A lone tryptophan, followed by a run of arginines, marks the helical site where an antibody Fv is modelled against competence protein ComFB from Alicyclobacillus. Nothing here is measured: the structures and binding outcomes are all computed.

Target: MLVNVTELLVRHAMSEMEWRRRLPCDCEQCRDDVMALALNQLSPRYVSTDRGEAYVKAQYMNSQLQMDIVRELAVSLQRVANNPRHTGS

Starting antibody: VH: QVQLQESGPGLVKPSETLSLTCTVSGYSIRFDDELGWIRQPPGKGLEWIGSILGVGVTDYNPSLKTRVTISVDTSKNQFSLKLSSVTAADTAVYYCARLISPFKLGPSEDDDDDDIWGQGTMVTVSS VL: QSALTQPPSASGSPGQSVTISCTGTSSGVGRLDYVSWYQQHPGKAPKLMIYEDSKRPSGVPDRFSGSKSGNTASLTVSGLQAEDEADYYCSSYAGVLAVVFGGGTKLTVL

The two are predicted to dock like this:
């Protein structure tokens, strides 16, 4: 199957990080807003393999992709935290 | 093993720029490290100045934001603080620290569940 | 401008338990969000005792415990020892990287 490893890595990072401490709301929409902002600043990397194998390959990506993911997630988190979709009222 | 050490002038004149460097030894600054500057005026509490990720993303205390710049130089394994237009109110002990980072993407390290602080350096702003 | 309120002092006798409170606000910069606790002896850098409300770094004894309920976080020091006499600060995230500290509590061992 066709898999975008950049998207897999971003989703994995969001699931492992304590990202909630950066947002006024931890709803699925705020998570999706963060991921969308970050992914739109990252280059897609498509591979043809099964999902489990693509995930393992993604863990061995070069250090530049890892740096780019951390940078774009941090920037995206700041943007969403400073301009939230909702105020929690 | 891993050590952070503050360095810079201990005396700064009013209206000038306070400039400090934190030198990291025992490992190389990682792209996902969270590096901070914290100060403590004599006899008073702790105040966060700002933080920088190894990839260069910053955030600053709103009360200081217009006067503060934090940068990282991975080639020298250092990060720095510049605070402009200082007054006597900026007299404090200044600490650098590597804080627990929520942005860890790489393999865990033994010290990822703890902070690492420098010993602190006293900076006096004299008129 | 600290939005986190701590009592200025606390005390206990050796072997007793002492609890230090840290009260935030219901919203805004003072909302408690992943609370940490720091111990500071005179002339020394702060030492992290608790992070993420209740987790201990390696090497911190389990007689130090943290909790959070609503707008109040607590540090409990059980089996109080003379070396626990220090200043204690709570902290909370106020943004992605932004941190706010409480005013501090001086713990005296009687």
């Amino acid at each position: 199957m066709l898999v975008n490893v950049t998207e897999l890595l971003v989703r994995h990072a969001m699931s492992e990080m304590e990202w909630r401490r950066r947002l006024p709301c931890d709803c699925e929409q705020c998570r999706d807003d963060v991921m969308a902002l970050a992914l739109n600043q990252l280059s897609p990397r498509y591979v043809s393999t099964d999902r489990g194998e693509a995930y393992v390959k993604a863990q061995y990506m070069n250090s530049q992709l890892q740096m780019d993911i951390v940078r774009e997630l941090a920037v995206s988190l700041q943007r969403v935290a400073n301009n939230p979709r909702h105020t929690g009222s | 093993q891993v050590q952070l050490q503050e360095s810079g002038p201990g005396l700064v004149k009013p209206s000038e720029t306070l400039s400090l460097t934190c030198t990291v030894s025992g490992y190389s600054i990682r792209f996902d490290d969270e590096l901070g500057w914290i100060r403590q005026p004599p006899g008073k509490g702790l105040e966060w100045i700002g933080s920088i990720l190894g990839v260069g993303v910053t955030d600053y205390n709103p009360s200081l934001k217009t006067r503060v710049t934090i940068s990282v130089d991975t080639s020298k394994n250092q990060f720095s603080l510049k605070l402009s237009s200082v007054t006597a109110a900026d007299t404090a002990v200044y600490y650098c620290a590597r804080l627990i980072s929520p942005f860890k993407l790489g393999p865990s390290e033994d010290d990822d569940d703890d902070d690492i602080w420098g010993q602190g350096t006293m900076v006096t702003v004299s008129s | 401008q600290s939005a986190l309120t701590q009592p200025p002092s606390a005390s206990g006798s050796p072997g007793q338990s002492v609890t230090i409170s840290c009260t935030g606000t219901s919203s805004g910069v003072g909302r408690l969000d992943y609370v940490s606790w720091y111990q500071q002896h005179p002339g020394k850098a702060p030492k992290l005792m608790i992070y993420e409300d209740s987790k201990r770094p390696s090497g911190v004894p389990d007689r130090f415990s943290g909790s959070k309920s609503g707008n109040t976080a607590s540090l409990t020091v059980s089996g109080l020892q003379a070396e626990d006499e220090a200043d204690y600060y709570c902290s909370s995230y106020a943004g992605v990287l932004a941190v706010v500290f409480g005013g501090g509590t001086k713990l005296t061992v009687l």

Heavy-chain residues carry H:, light-chain residues L:, and target residues no prefix, with numbering sequential along each chain. Each mutant is built on, and compared with, the working design, the best so far.

Does H:Thr58Asn + H:Ser101Gly weaken or strengthen association with the target?

Prediction: It weakens it. Position H:58 in CDR-H2 still hydrogen-bonds to Gln78 through its backbone, while H:101 in CDR-H3 loses a faint touch on Arg21. Glycine may loosen that loop, but neither mutation is tested alone.

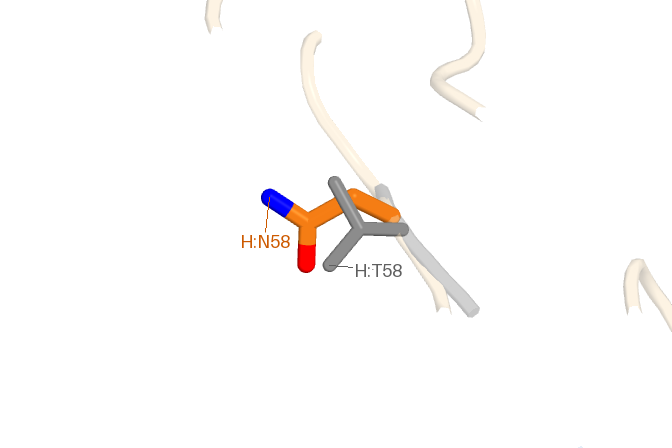
H:Thr58Asn has no target residue near enough to draw; close-ups show old side chains gray, new ones orange and target residues blue. The close-ups each come from a single predicted structure, whose polar contacts are dashed; some don't hold up in repeat predictions, and the text doesn't count them.

Does H:Asp32Val + L:Tyr93Ile leave the target bound more firmly?

Prediction: No, about as firmly. The CDR-H1 valine packs against Val70, which aspartate only grazes. In CDR-L3, isoleucine gives up tyrosine's hydrogen bond and packing with Arg21 and leans on Arg22. Gains and losses may cancel, and the starting design stays.

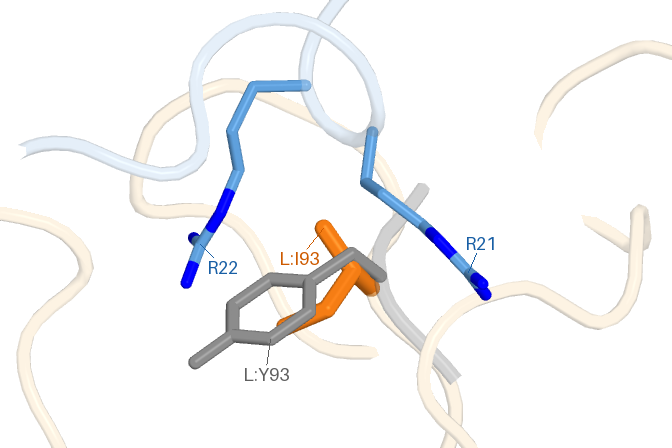
L:Tyr93Ile beside Arg21 and Arg22.

Does binding rise after H:Leu53Val + H:Leu105Asp?

Prediction: No, it falls sharply, and the mutant cannot be placed reliably. H:Leu53 only brushes Ala74, but H:Leu105 in CDR-H3 rests against Ala13, Gln66 and Val70. Burying a charge on that largely nonpolar surface is the likelier cause.

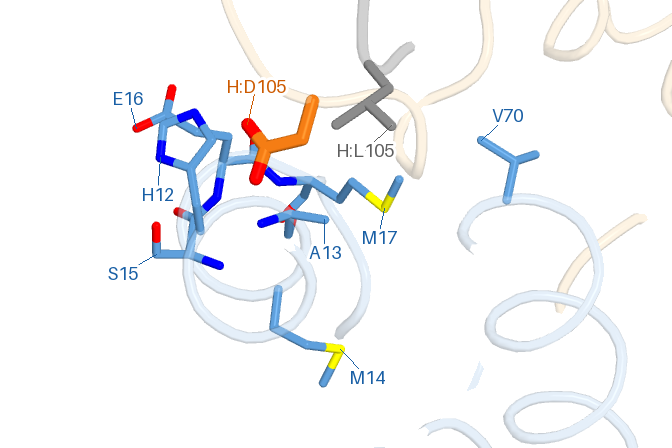
H:Leu105Asp laid onto the earlier pose, near His12, Ala13, Glu16 and Val70.

Were the binder to carry H:Phe103Ile, how would it fare?

Prediction: Likely worse. This CDR-H3 ring spans Arg22, Ala74 and Leu77, whereas isoleucine packs on Trp19 instead. A smaller, branched side chain apparently cannot fill the same space between the helices.

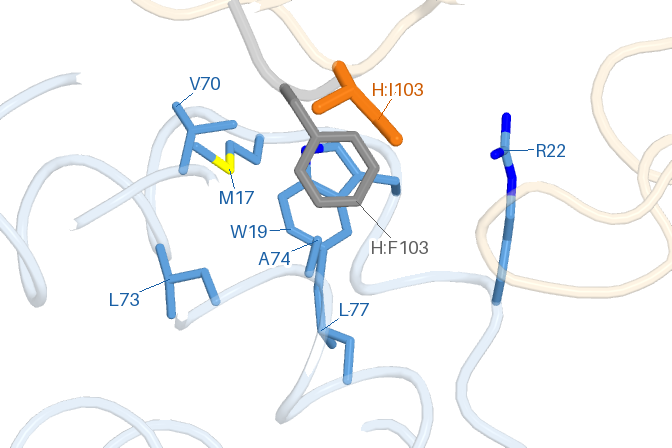
H:Phe103Ile among Trp19, Arg22, Ala74 and Leu77.

Is the association weakened or strengthened by L:Arg31Tyr + L:Tyr34Gln?

Prediction: Neither, so the working design stands. In CDR-L1, L:31 loses a marginal contact with Leu23, and L:34 keeps its packing on Arg21 but drops its hydrogen bond to Glu18. New bonds to Arg22, including a salt bridge from H:Glu34, may compensate.

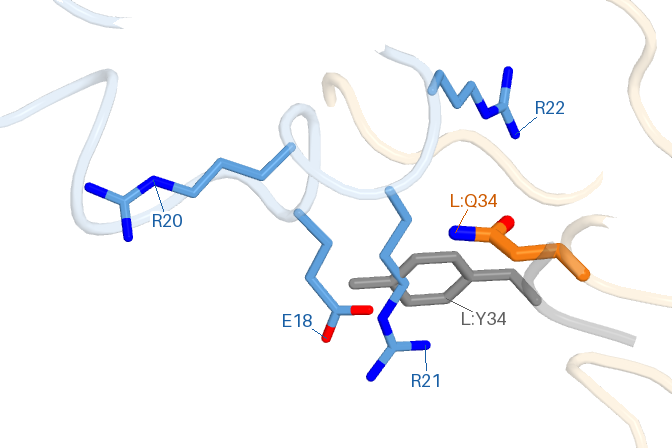
L:Tyr34Gln near Glu18 and Arg21.

Is the target held more firmly with L:Leu97Val?

Prediction: No, less firmly. The CDR-L3 leucine just reaches Gln78, and the shorter valine makes no lasting contact. So small a loss hardly explains the result.

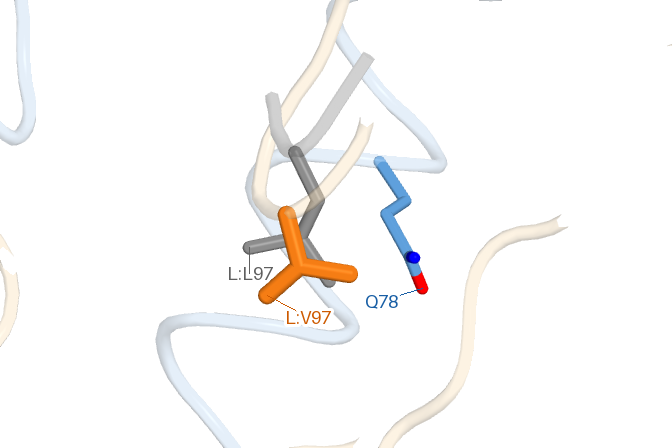
L:Leu97Val near Gln78.

Does binding go up with H:Phe31Leu + H:Ile100Leu?

Prediction: No, it drops steeply, and no dependable pose emerges. H:Phe31 in CDR-H1 covers Gln66, Met67 and Val70, while H:Ile100 scarcely meets Arg21. Losing the broad ring is a plausible cause, though altered branching at H:100 could also disturb CDR-H3.

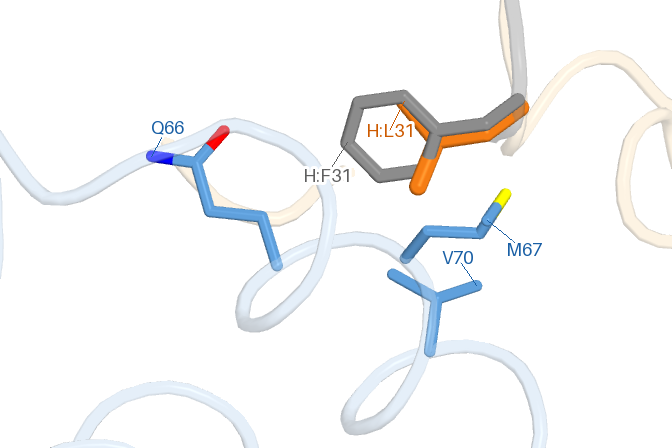
H:Phe31Leu beside Gln66, Met67 and Val70.

How would a binder with H:Asp59Glu + H:Asp114Leu compare?

Prediction: Likely better, and it becomes the working design. The longer glutamate in CDR-H2 hydrogen-bonds to Gln78, which aspartate hardly reaches. H:114 has no steady target contact either way, but removing its charge could affect the acidic CDR-H3, so the credit cannot be divided.

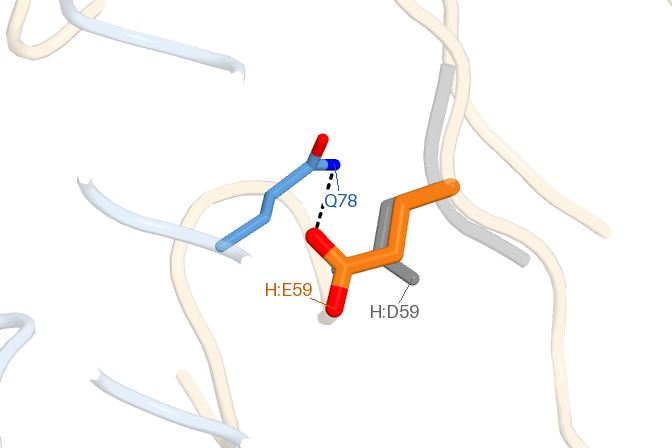
H:Asp59Glu beside Gln78.

Does H:Pro102Val + L:Asp33Asn weaken or strengthen the association?

Prediction: It strengthens it, and both mutations carry forward. In CDR-H3, valine keeps proline's packing on Arg22, though the backbone hydrogen bond and packing with Glu18 disappear in this model. The CDR-L1 asparagine still lies against Arg21 and adds a hydrogen bond to its backbone. An amide can donate such a bond where a carboxylate cannot, which may contribute.

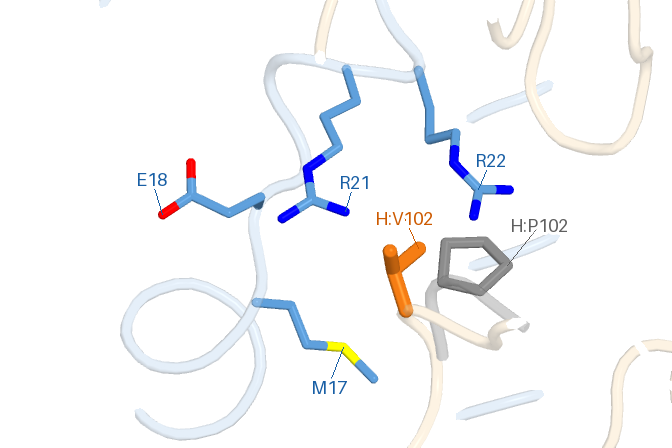
H:Pro102Val near Glu18, Arg21 and Arg22.

Would H:Glu59Leu + L:Asn33Asp hold the target more firmly?

Prediction: No, less firmly. Leucine packs on Gln78 but cannot hydrogen-bond to it, and the restored aspartate trades the Arg21 backbone bond for a salt bridge. Elsewhere, H:Glu34 and L:Val96 lose their bonds to Arg22. A new charge pair seemingly need not repay a disrupted polar network.

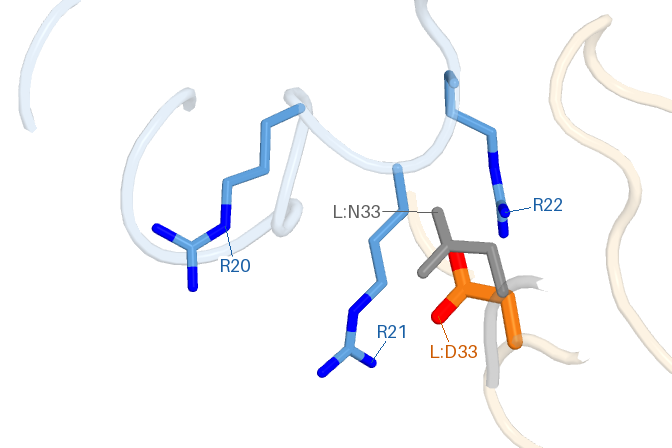
L:Asn33Asp beside Arg20, Arg21 and Arg22.

Does binding rise with L:Tyr93Phe + L:Gly95Tyr?

Prediction: No, it stays flat, and neither is kept. Phenylalanine packs on Arg22 as tyrosine does, suggesting the hydroxyl is dispensable. The new CDR-L3 tyrosine reaches Leu23 and Pro24 in a target loop, but this extra contact at the rim brings no evident benefit.

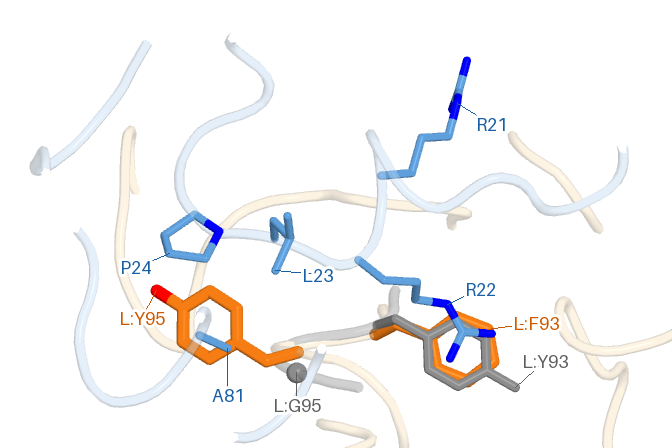
L:Gly95Tyr and L:Tyr93Phe near Arg22, Leu23 and Pro24.

Were the binder to carry H:Gly106Phe, how would it do?

Prediction: Likely better, making this the working design. Glycine merely skims Glu16, while phenylalanine extends from CDR-H3 to Leu9, Tyr55, Ala58, Gln59 and Gln66. Neighbouring H:Leu105 shifts from Ala13 to Ile69, and H:Phe103 leaves Val70 and Leu77. Covering the new, partly hydrophobic patch apparently outweighs those losses and the approach of L:Glu52 to the like-charged Glu18.

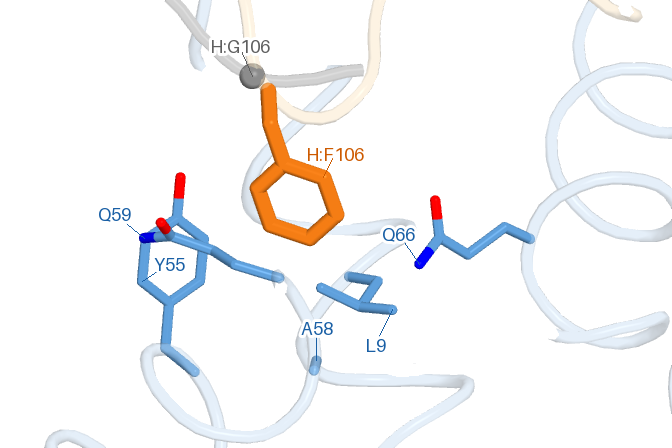
H:Gly106Phe among Leu9, Tyr55, Ala58, Gln59 and Gln66.

Does H:Asp32Asn make the association weaker or stronger?

Prediction: Neither, and aspartate stays. Both side chains only graze Val70, so charge here seems unimportant. L:Glu52 gains a salt bridge to Arg21, while H:Phe106 slips off Tyr55, Ala58 and Gln59, leaving that ring's exact seat uncertain.

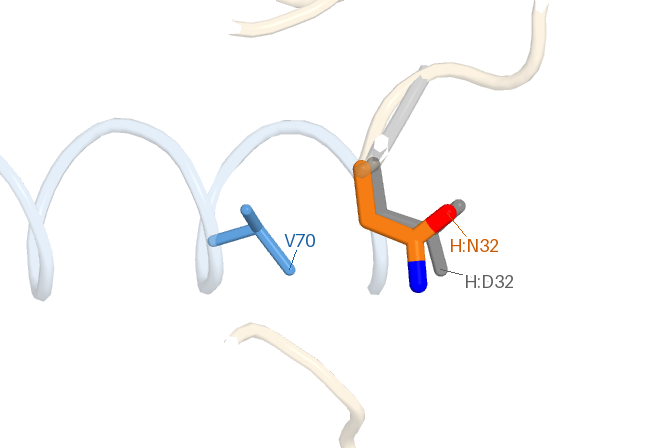
H:Asp32Asn near Val70.

Does H:Val55Thr + L:Val96Leu give a firmer hold on the target?

Prediction: No, a looser one. The more polar threonine in CDR-H2 keeps Arg71 but loses Met67. The larger CDR-L3 leucine adds packing on Arg22 and Ala74, yet H:Val57 leaves Val75 and H:Glu59 loses its Gln78 bond. Either added polarity or crowding could be unseating CDR-H2.

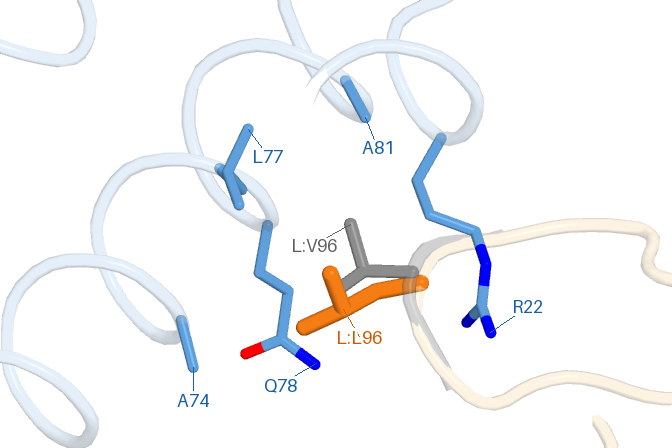
L:Val96Leu among Arg22, Ala74, Leu77 and Gln78.

Does binding increase after H:Phe31Asp + L:Gly95Glu?

Prediction: No, it falls a long way. Aspartate retains Met67 but loses Gln66 and Val70, while glutamate only brushes Arg22 and Ala81. The mutations are not separated, but both mutants lacking H:Phe31 fare far worse, which points to the ring.

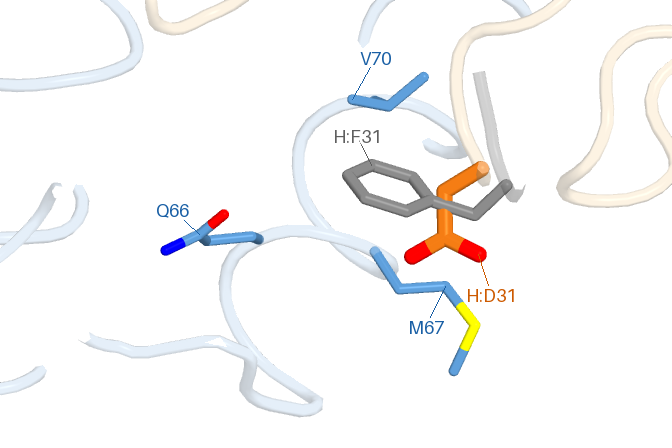
H:Phe31Asp beside Gln66, Met67 and Val70.

How would the binder fare with H:Leu105Ile + L:Tyr93Trp?

Prediction: Likely on par, so neither is adopted. Isoleucine keeps Gln66, Ile69 and Val70, adding Leu9 and a backbone hydrogen bond to His12. Tryptophan packs on Arg22 without tyrosine's hydrogen bond. Both swaps preserve the side chain's general character, which may be why they are tolerated.

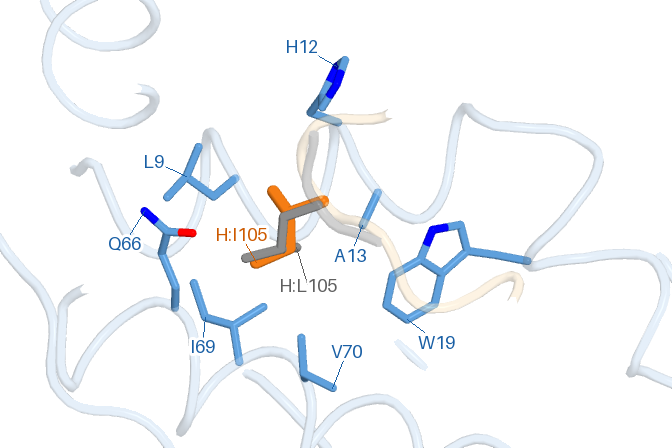
H:Leu105Ile near Leu9, His12, Gln66, Ile69 and Val70.

The best design overall carries H:Asp59Glu + H:Pro102Val + H:Gly106Phe + H:Asp114Leu + L:Asp33Asn. It has a confidently modelled interface and is predicted to bind far better than the start.

Final antibody: VH: QVQLQESGPGLVKPSETLSLTCTVSGYSIRFDDELGWIRQPPGKGLEWIGSILGVGVTEYNPSLKTRVTISVDTSKNQFSLKLSSVTAADTAVYYCARLISVFKLFPSEDDDDLDIWGQGTMVTVSS VL: QSALTQPPSASGSPGQSVTISCTGTSSGVGRLNYVSWYQQHPGKAPKLMIYEDSKRPSGVPDRFSGSKSGNTASLTVSGLQAEDEADYYCSSYAGVLAVVFGGGTKLTVL

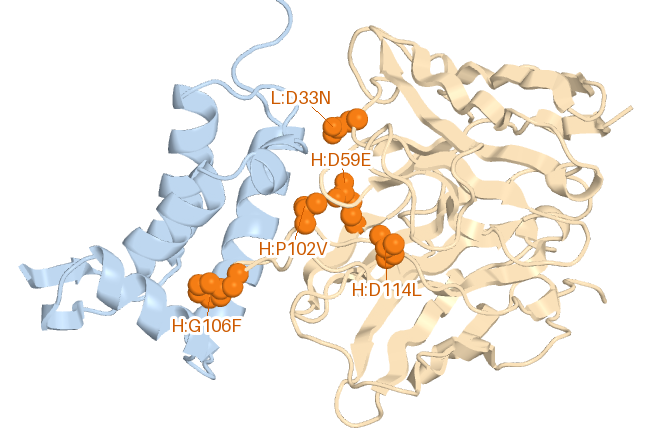
The whole final complex, with the target pale blue, the binder pale orange and side chains that differ from the start as orange spheres.

What does this target want from a binder?

The predictions favor a hydrophobic core supplied by the heavy chain. That means phenylalanine at H:31 over Met67 and Val70, at H:103 against Trp19, Arg22 and Ala74, and at H:106 toward Leu9 and Tyr55. Leucine or isoleucine suits H:105, and valines at H:55 and H:57 lie along the helix from Met67 to Val75.

Around that core, the models favor polar groups with the right reach: H:Glu59 to Gln78, L:Asn33 to the Arg21 backbone and H:Glu34 to Arg22. L:Val96 bonds to Arg22 through its backbone while packing on Leu77 and Gln78. L:93 appears to accept various bulky side chains.

The predictions argue against aspartate at H:31 or H:105, smaller side chains in place of H:Phe31 or H:Phe103, and shortening L:Leu97, although only H:103 and L:97 among these are changed in isolation. Extra rim contacts or a new salt bridge do not by themselves assure stronger predicted binding.